# Substitutions in a minibinder against an actinomycete carrier domain-containing protein

The target is a carrier domain-containing protein from Actinomycetes.

Target sequence: MNEFTLSDLEEILSAASGTDEPVELGGERADAPFAELGLDSLAILELCGRLERRYGVSVADDAVAEMPTPAAAVAYVNALLAKARA

Starting binder sequence: SEEADERIIESVREAIRKIRQGDEEAKRLLEEFMAEQSPQFAKLSAALIGDLASVQKKGASGEMPKEAAEERLDRYQEALEKLLRKILAKNR

Here is the predicted structure of the unmutated complex.
Amino acid sequence: MNEFTLSDLEEILSAASGTDEPVELGGERADAPFAELGLDSLAILELCGRLERRYGVSVADDAVAEMPTPAAAVAYVNALLAKARA
Amino acid sequence: SEEADERIIESVREAIRKIRQGDEEAKRLLEEFMAEQSPQFAKLSAALIGDLASVQKKGASGEMPKEAAEERLDRYQEALEKLLRKILAKNR
Repeated sequence: MNEFTLSDLEEILSAASGTDEPVELGGERADAPFAELGLDSLAILELCGRLERRYGVSVADDAVAEMPTPAAAVAYVNALLAKARA
Repeated sequence: SEEADERIIESVREAIRKIRQGDEEAKRLLEEFMAEQSPQFAKLSAALIGDLASVQKKGASGEMPKEAAEERLDRYQEALEKLLRKILAKNR
């Protein structure tokens, strides 16, 4: 319940990109930097805003540095959610 | 104050307009300004400004269709303004 998954990340970034093409982040792509996956700073900022609205949390000032890859982003968001519940 | 915040936002909008016209000095000044406003958001600000400038160049060179470039530039401008409002609210 409240775990953030790679699938959740794919959904948010697909919506944020504004393209018809779904974002795929699975497998070895989860460890690649977002820039190598074609996801720019606009997509990452939109991700942060959607996370704040969806989970009612303030995404950290330096979140970009904490989320260089999809796997890191999943880990970061789950840590954020665990902290909000504590 | 909110009045001071709105003047800052308006100045940044003007800087973004100049960047969208290819003004490299405006780009550097905005990068410096955003970093001064929030060292914590300096990396994100620089990335957004850099990507904004990159899209402008691609639109100007024909690498990206002008309509697509303008749409993307509008989204970058909106994102930068939103970030600035967040920074100013936190600075108060």

All structures and effects on binding described here are computed rather than measured, and they may be mistaken.

## L48N/D51S

The binder mutant L48N/D51S is predicted to destabilize the complex relative to the starting design, which serves as the parent until a mutant improves on it. In the parent's third helix, L48 rests against target S41 and L45, while D51 hydrogen-bonds to the side chain and backbone of target S41. The mutant cannot be placed reliably on the target, and either lost packing or lost hydrogen bonds could be responsible.

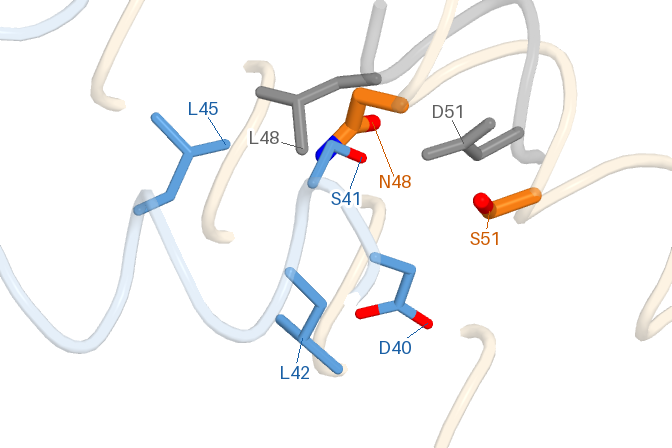
L48N/D51S near target D40, S41, L42 and L45, with old side chains in gray, new ones in orange and target residues in blue. Throughout, dashed lines are the polar contacts of just the one model drawn; some don't hold up in repeat predictions, and the text doesn't count them.

## L48R

L48R is expected to reduce affinity. The leucine's contacts with target S41 and L45 give way to an uncertain binding mode, perhaps because a charged guanidinium group is poorly accommodated beside the target's nonpolar L45.

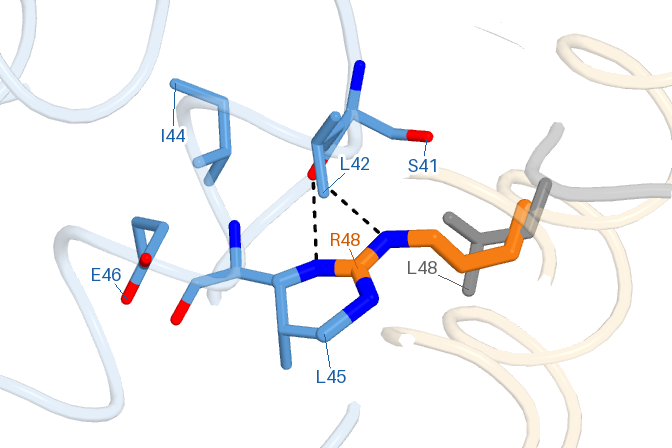
L48R with target S41, L42, I44, L45 and E46.

## L48Y

The model predicts that L48Y destabilizes the complex. Tyrosine brings a bulky ring and a hydroxyl group to the site facing target S41 and L45, but without a dependable structure the effects of size and polarity cannot be separated.

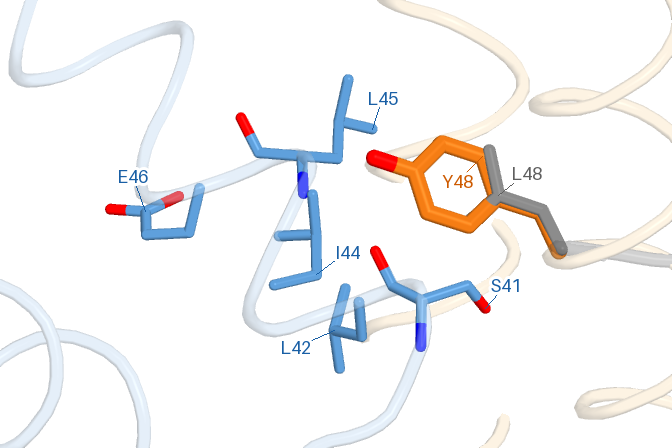
L48Y laid onto the parent's pose, beside target S41, L42 and L45.

## R72V/Y76R

Reduced affinity is expected for R72V/Y76R, in the binder's fourth helix. In the parent, R72 forms a salt bridge with target D40, Y76 hydrogen-bonds to the same aspartate, and both lie against target L42. The mutant has no well-defined placement, suggesting that an arginine at position 76 does not make up for dismantling this arrangement.

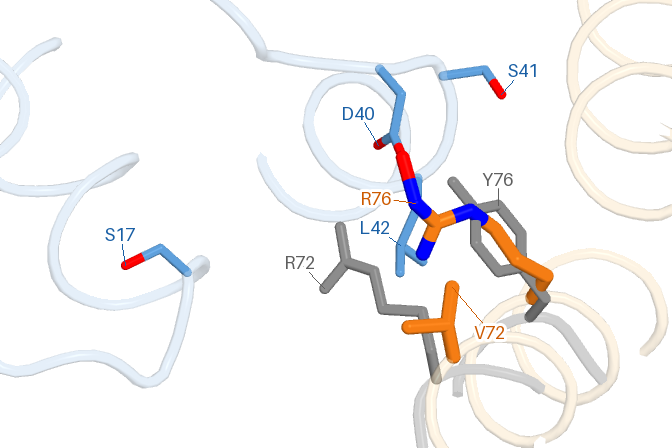
R72V/Y76R with target S17, D40, S41 and L42.

## L48I/K86N

L48I/K86N is predicted to leave affinity about unchanged and is not carried forward. The binder's I48 only grazes target S41 and L45, and position 86 makes no persistent contact as either lysine or asparagine. Keeping a hydrocarbon side chain at 48 may be enough to preserve the interface despite looser packing.

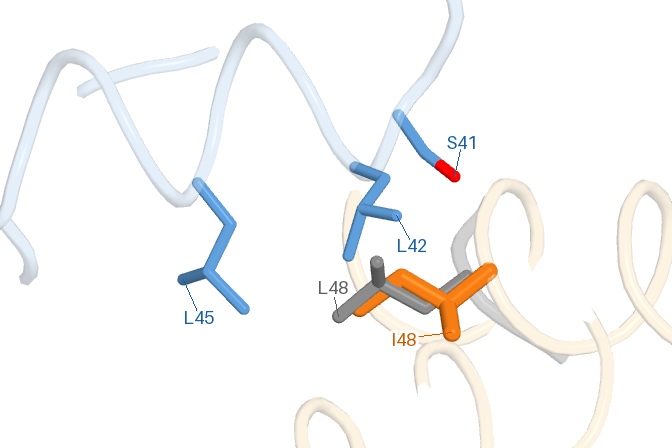
L48I with target S41, L42 and L45.

## R75Y

R75Y is predicted to destabilize the complex. From the fourth helix, the parent's R75 hydrogen-bonds to the backbone of target A16 and leans on target L42. No clear binding geometry emerges for the mutant, possibly because a rigid ring cannot reach both partners as the flexible arginine does.

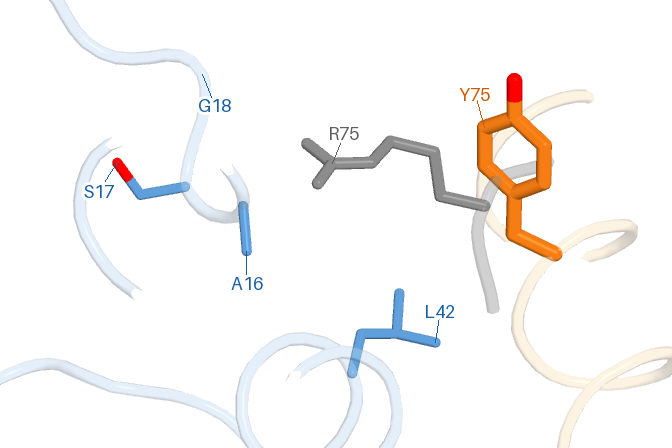
R75Y with target A16, S17, G18 and L42.

## D51N/K86R

Together, D51N/K86R are expected to reduce affinity. Asparagine removes the negative charge that binder D51 holds near target D40, which might seem helpful, yet the mutant's position on the target becomes uncertain. Since the parent's K86 has no lasting contact, weaker hydrogen bonding from position 51 to target S41 is a plausible cause, although the pair does not isolate it.

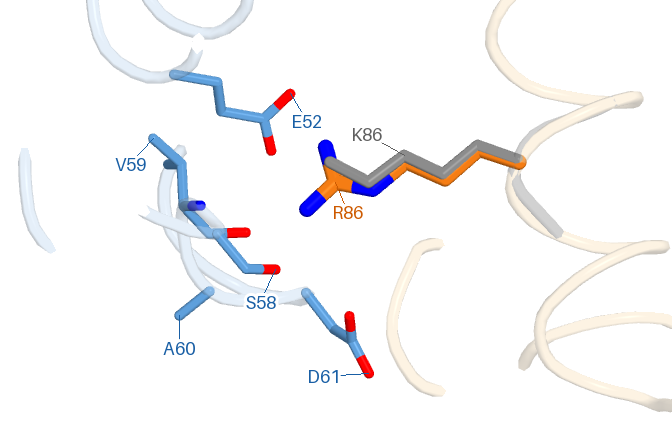
K86R laid onto the parent's pose, near target E52, S58, V59, A60 and D61.

## A47V/L48F

A47V/L48F is predicted to stabilize the complex and becomes the parent. Binder V47 keeps the alanine's backbone hydrogen bond to target S41 and adds packing against target V64 and A65, while F48 retains the leucine's contacts with target S41 and L45.

Elsewhere, binder K43 gains a salt bridge to target D62, and binder Y76 gains hydrogen bonds to target S41 and the L42 backbone. Binder F41 and L44 lose contact with target D61 and V64, respectively. The larger nonpolar side chains may fill the interface better, but neither substitution can be credited alone.

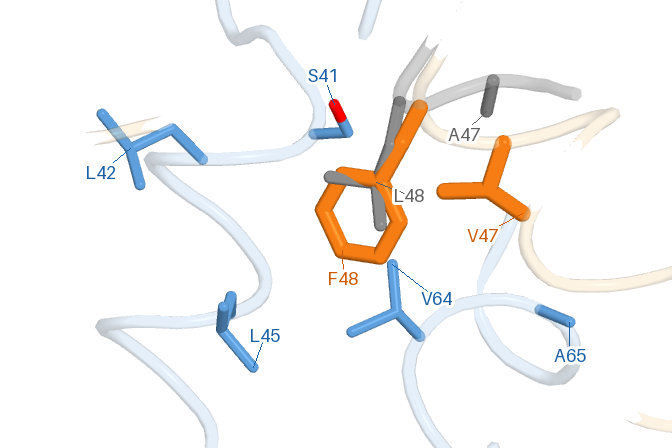
A47V/L48F with the old binder laid onto the new pose, beside target S41, L45, V64 and A65.

## D51Y

A large reduction in affinity is expected when D51Y is made in the new parent. The aspartate hydrogen-bonds to both the backbone and side chain of target S41, whereas the mutant lacks a reliable bound structure. Tyrosine is probably too large to reproduce the compact geometry of the carboxylate.

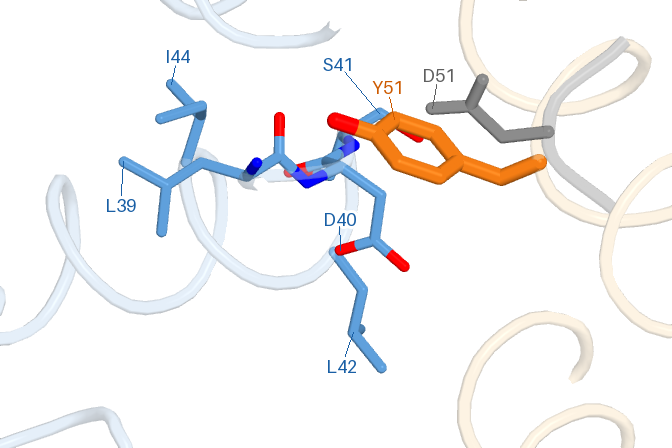
D51Y laid onto the parent's pose, near target L39, D40, S41, L42 and I44.

## V47E/F48Y

V47E/F48Y is predicted to destabilize the complex severely. The parent's V47 sits against target V64 and A65, and its F48 against target S41 and L45; the mutant's contacts cannot be assigned with confidence. Burying a glutamate against the nonpolar V64 and A65 would probably be costly, though the added hydroxyl at 48 may also contribute.

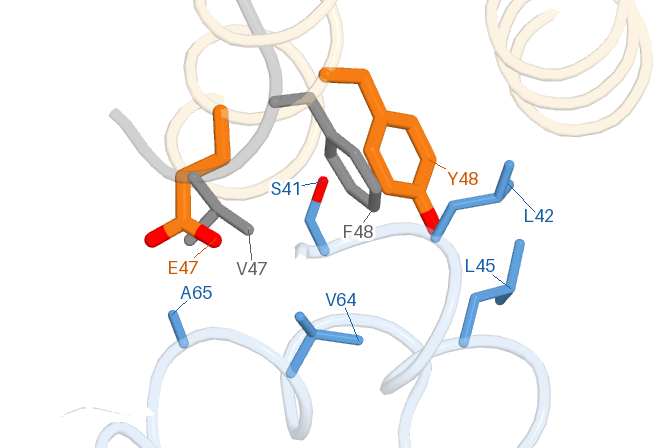
V47E/F48Y with target S41, L42, L45, V64 and A65.

## D51H

D51H is expected to reduce affinity sharply. No convincing arrangement replaces the aspartate's hydrogen bonds to target S41. Serine, asparagine, tyrosine and histidine at binder position 51 all occur in unfavorable mutants, the first two alongside other substitutions, which suggests that this site prefers a small, charged hydrogen-bond acceptor.

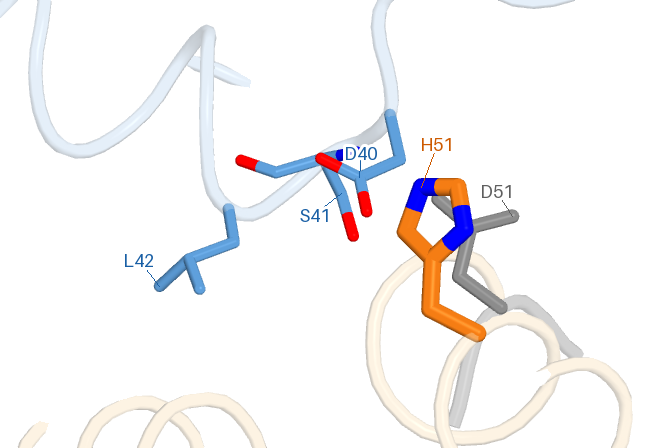
D51H laid onto the parent's pose, beside target D40, S41 and L42.

## K43H/F48Y

With K43H/F48Y, the predicted stability of the complex is essentially unaltered, and the parent is retained. In the third helix, H43 trades the lysine's salt bridges to target D62 and E66 for contact with target A65, while Y48 touches target S41 but no longer L45.

Binder V47 loses its contacts with target S41, V64 and A65, but binder L44 takes up the latter two and binder F41 meets target D62. This repacking may offset the losses, and it indicates that tyrosine at 48 is tolerable in some settings.

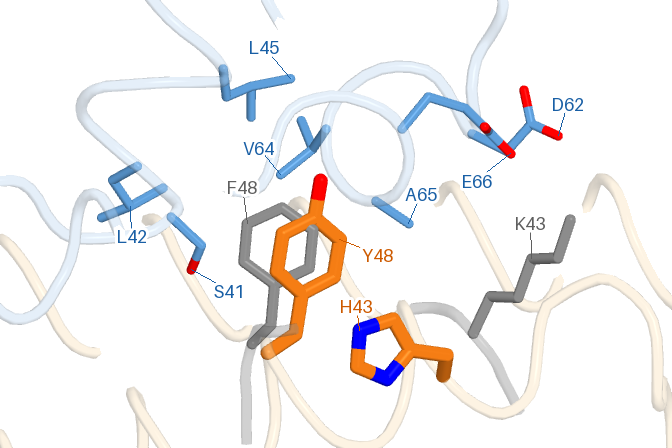
K43H/F48Y with target S41, L45, D62, A65 and E66.

## Y76L

Y76L is predicted to stabilize the complex greatly and is carried forward. The tyrosine hydrogen-bonds to target D40, S41 and the L42 backbone and lies against D40 and L42; leucine keeps only the nonpolar contact with L42. Binder L83 now reaches target L45, and binder D51 presses against target D40 despite their like charges. Meanwhile, binder V47 loses its contacts with target S41 and V64, and binder R75 loses a salt bridge to target E46.

The contacts alone do not explain so large a gain. One possibility is that the smaller leucine lets the fourth helix settle against the target's leucines without the cost of burying a hydroxyl group.

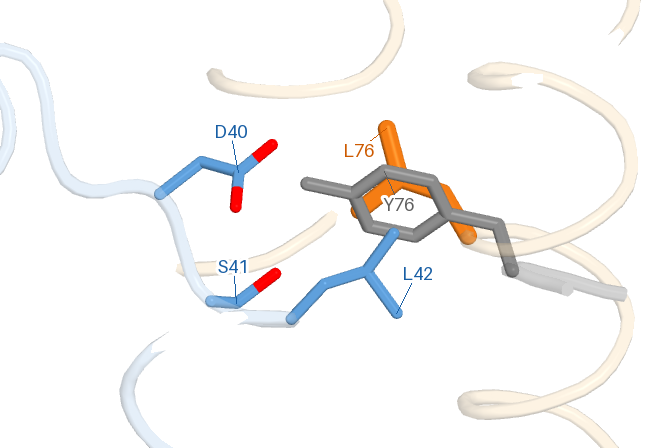
Y76L with target D40, S41 and L42.

## L44V/I87V

The mutant L44V/I87V is expected to reduce affinity. Binder V44 still touches target D62, but V87 no longer reaches target D61 as the isoleucine does. Contacts from binder V47 to target A65 and from binder L83 to target L45 also disappear, so shortening both side chains appears to loosen packing along both helices.

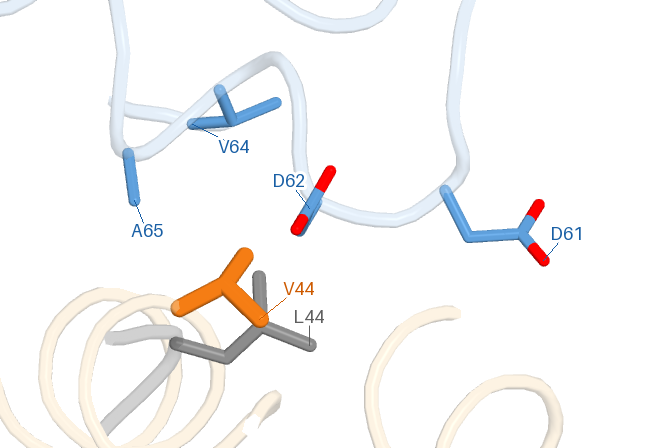
L44V with target D61, D62, V64 and A65.

## K43H

On its own, K43H is predicted to destabilize the complex strongly. The parent's K43 forms a salt bridge with target E66, which a shorter, mostly neutral histidine is unlikely to sustain, and the mutant finds no settled orientation. The earlier tolerance of H43 may depend on repacking available when binder positions 48 and 76 are both tyrosine.

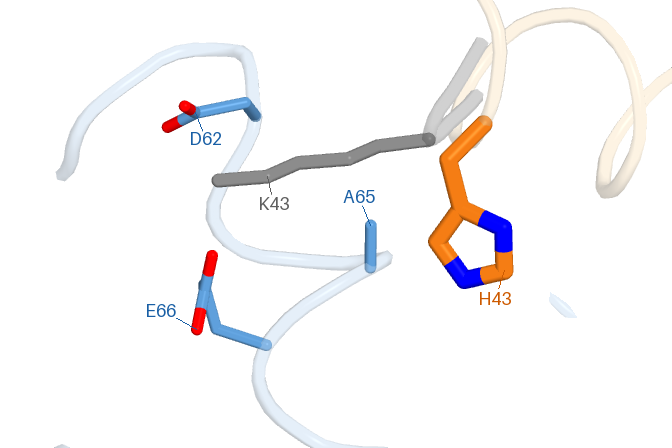
K43H with target D62, A65 and E66.

## A26F

No appreciable change in affinity is expected from A26F, which is not kept. Position 26 lies in the binder's second helix, where neither alanine nor phenylalanine makes sustained contact with the target.

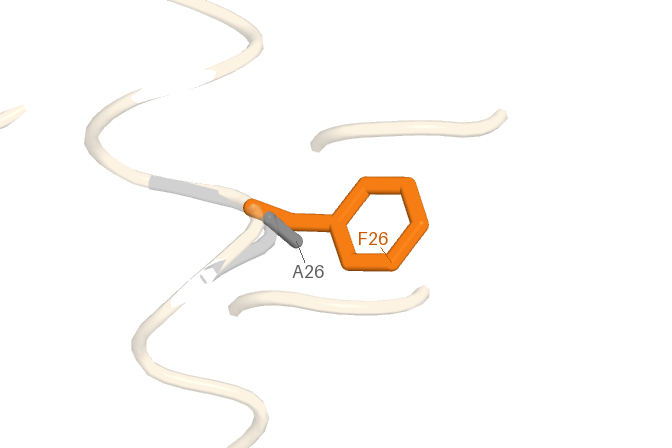
A26F, with no target residue close enough to be drawn.

## L52M

L52M is expected to enhance affinity and is incorporated into the parent. Neither residue at this third-helix position contacts the target consistently, but the close approach of like charges between binder D51 and target D40 is relieved. Methionine may act indirectly by adjusting how its neighbor sits.

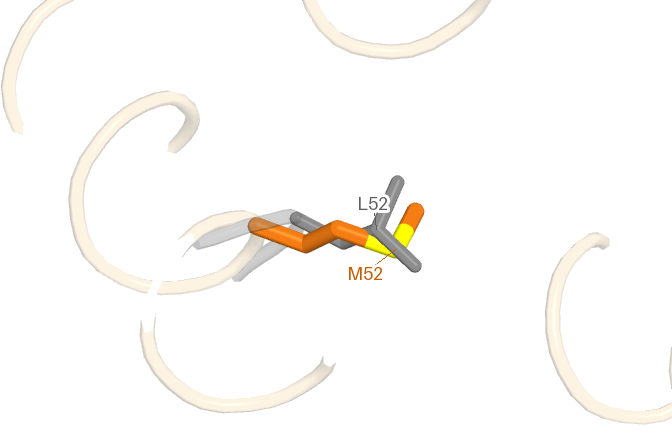
L52M, with no target residue near enough to be shown.

## The resulting design and the target's preferences

The best design carries A47V/L48F/L52M/Y76L and is predicted to form a far more stable complex than the starting binder, with a confidently modelled interface.

Final binder sequence: SEEADERIIESVREAIRKIRQGDEEAKRLLEEFMAEQSPQFAKLSAVFIGDMASVQKKGASGEMPKEAAEERLDRLQEALEKLLRKILAKNR

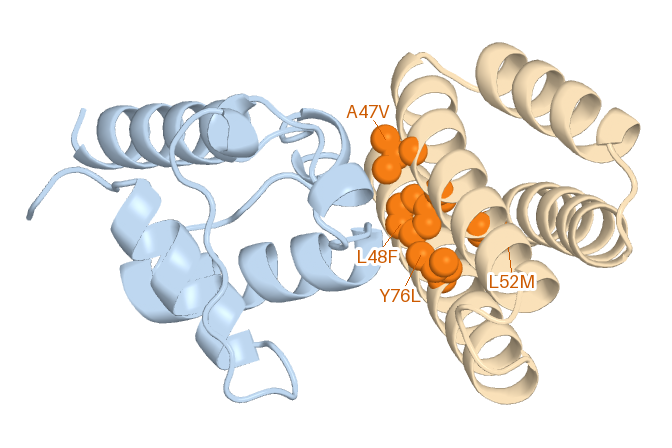
The whole final complex, with the target in pale blue, the binder in pale orange and side chains that differ from the start as orange spheres.

The predictions favor a binder whose third and fourth helices engage target D40, S41 and L42. Binder D51 supplies the hydrogen bonds to S41, and binder R72 pairs with D40 while joining R75 and L76 against L42. At position 76, leucine is much preferred to tyrosine despite giving up hydrogen bonds. The nonpolar binder pair V47 and F48 is favored against target A65 and S41, as is methionine at 52, outside the direct contacts.

Toward the target's acidic residues, the favored design combines lysines with aliphatic packing. Binder K43 pairs with target E66, and binder K86 and K90 with target D61. Binder L44 meets target D62, while binder L83 and I87 meet target D61, with L83 also reaching target L45.

The predictions argue against replacing binder D51, putting tyrosine at 75, introducing charge at 48 and probably at 47, or shortening 44 and 87 together. Histidine at 43 and tyrosine at 48 are tolerated only as a pair in one parent, so a substitution that looks harmless in one background needs to be reassessed in another.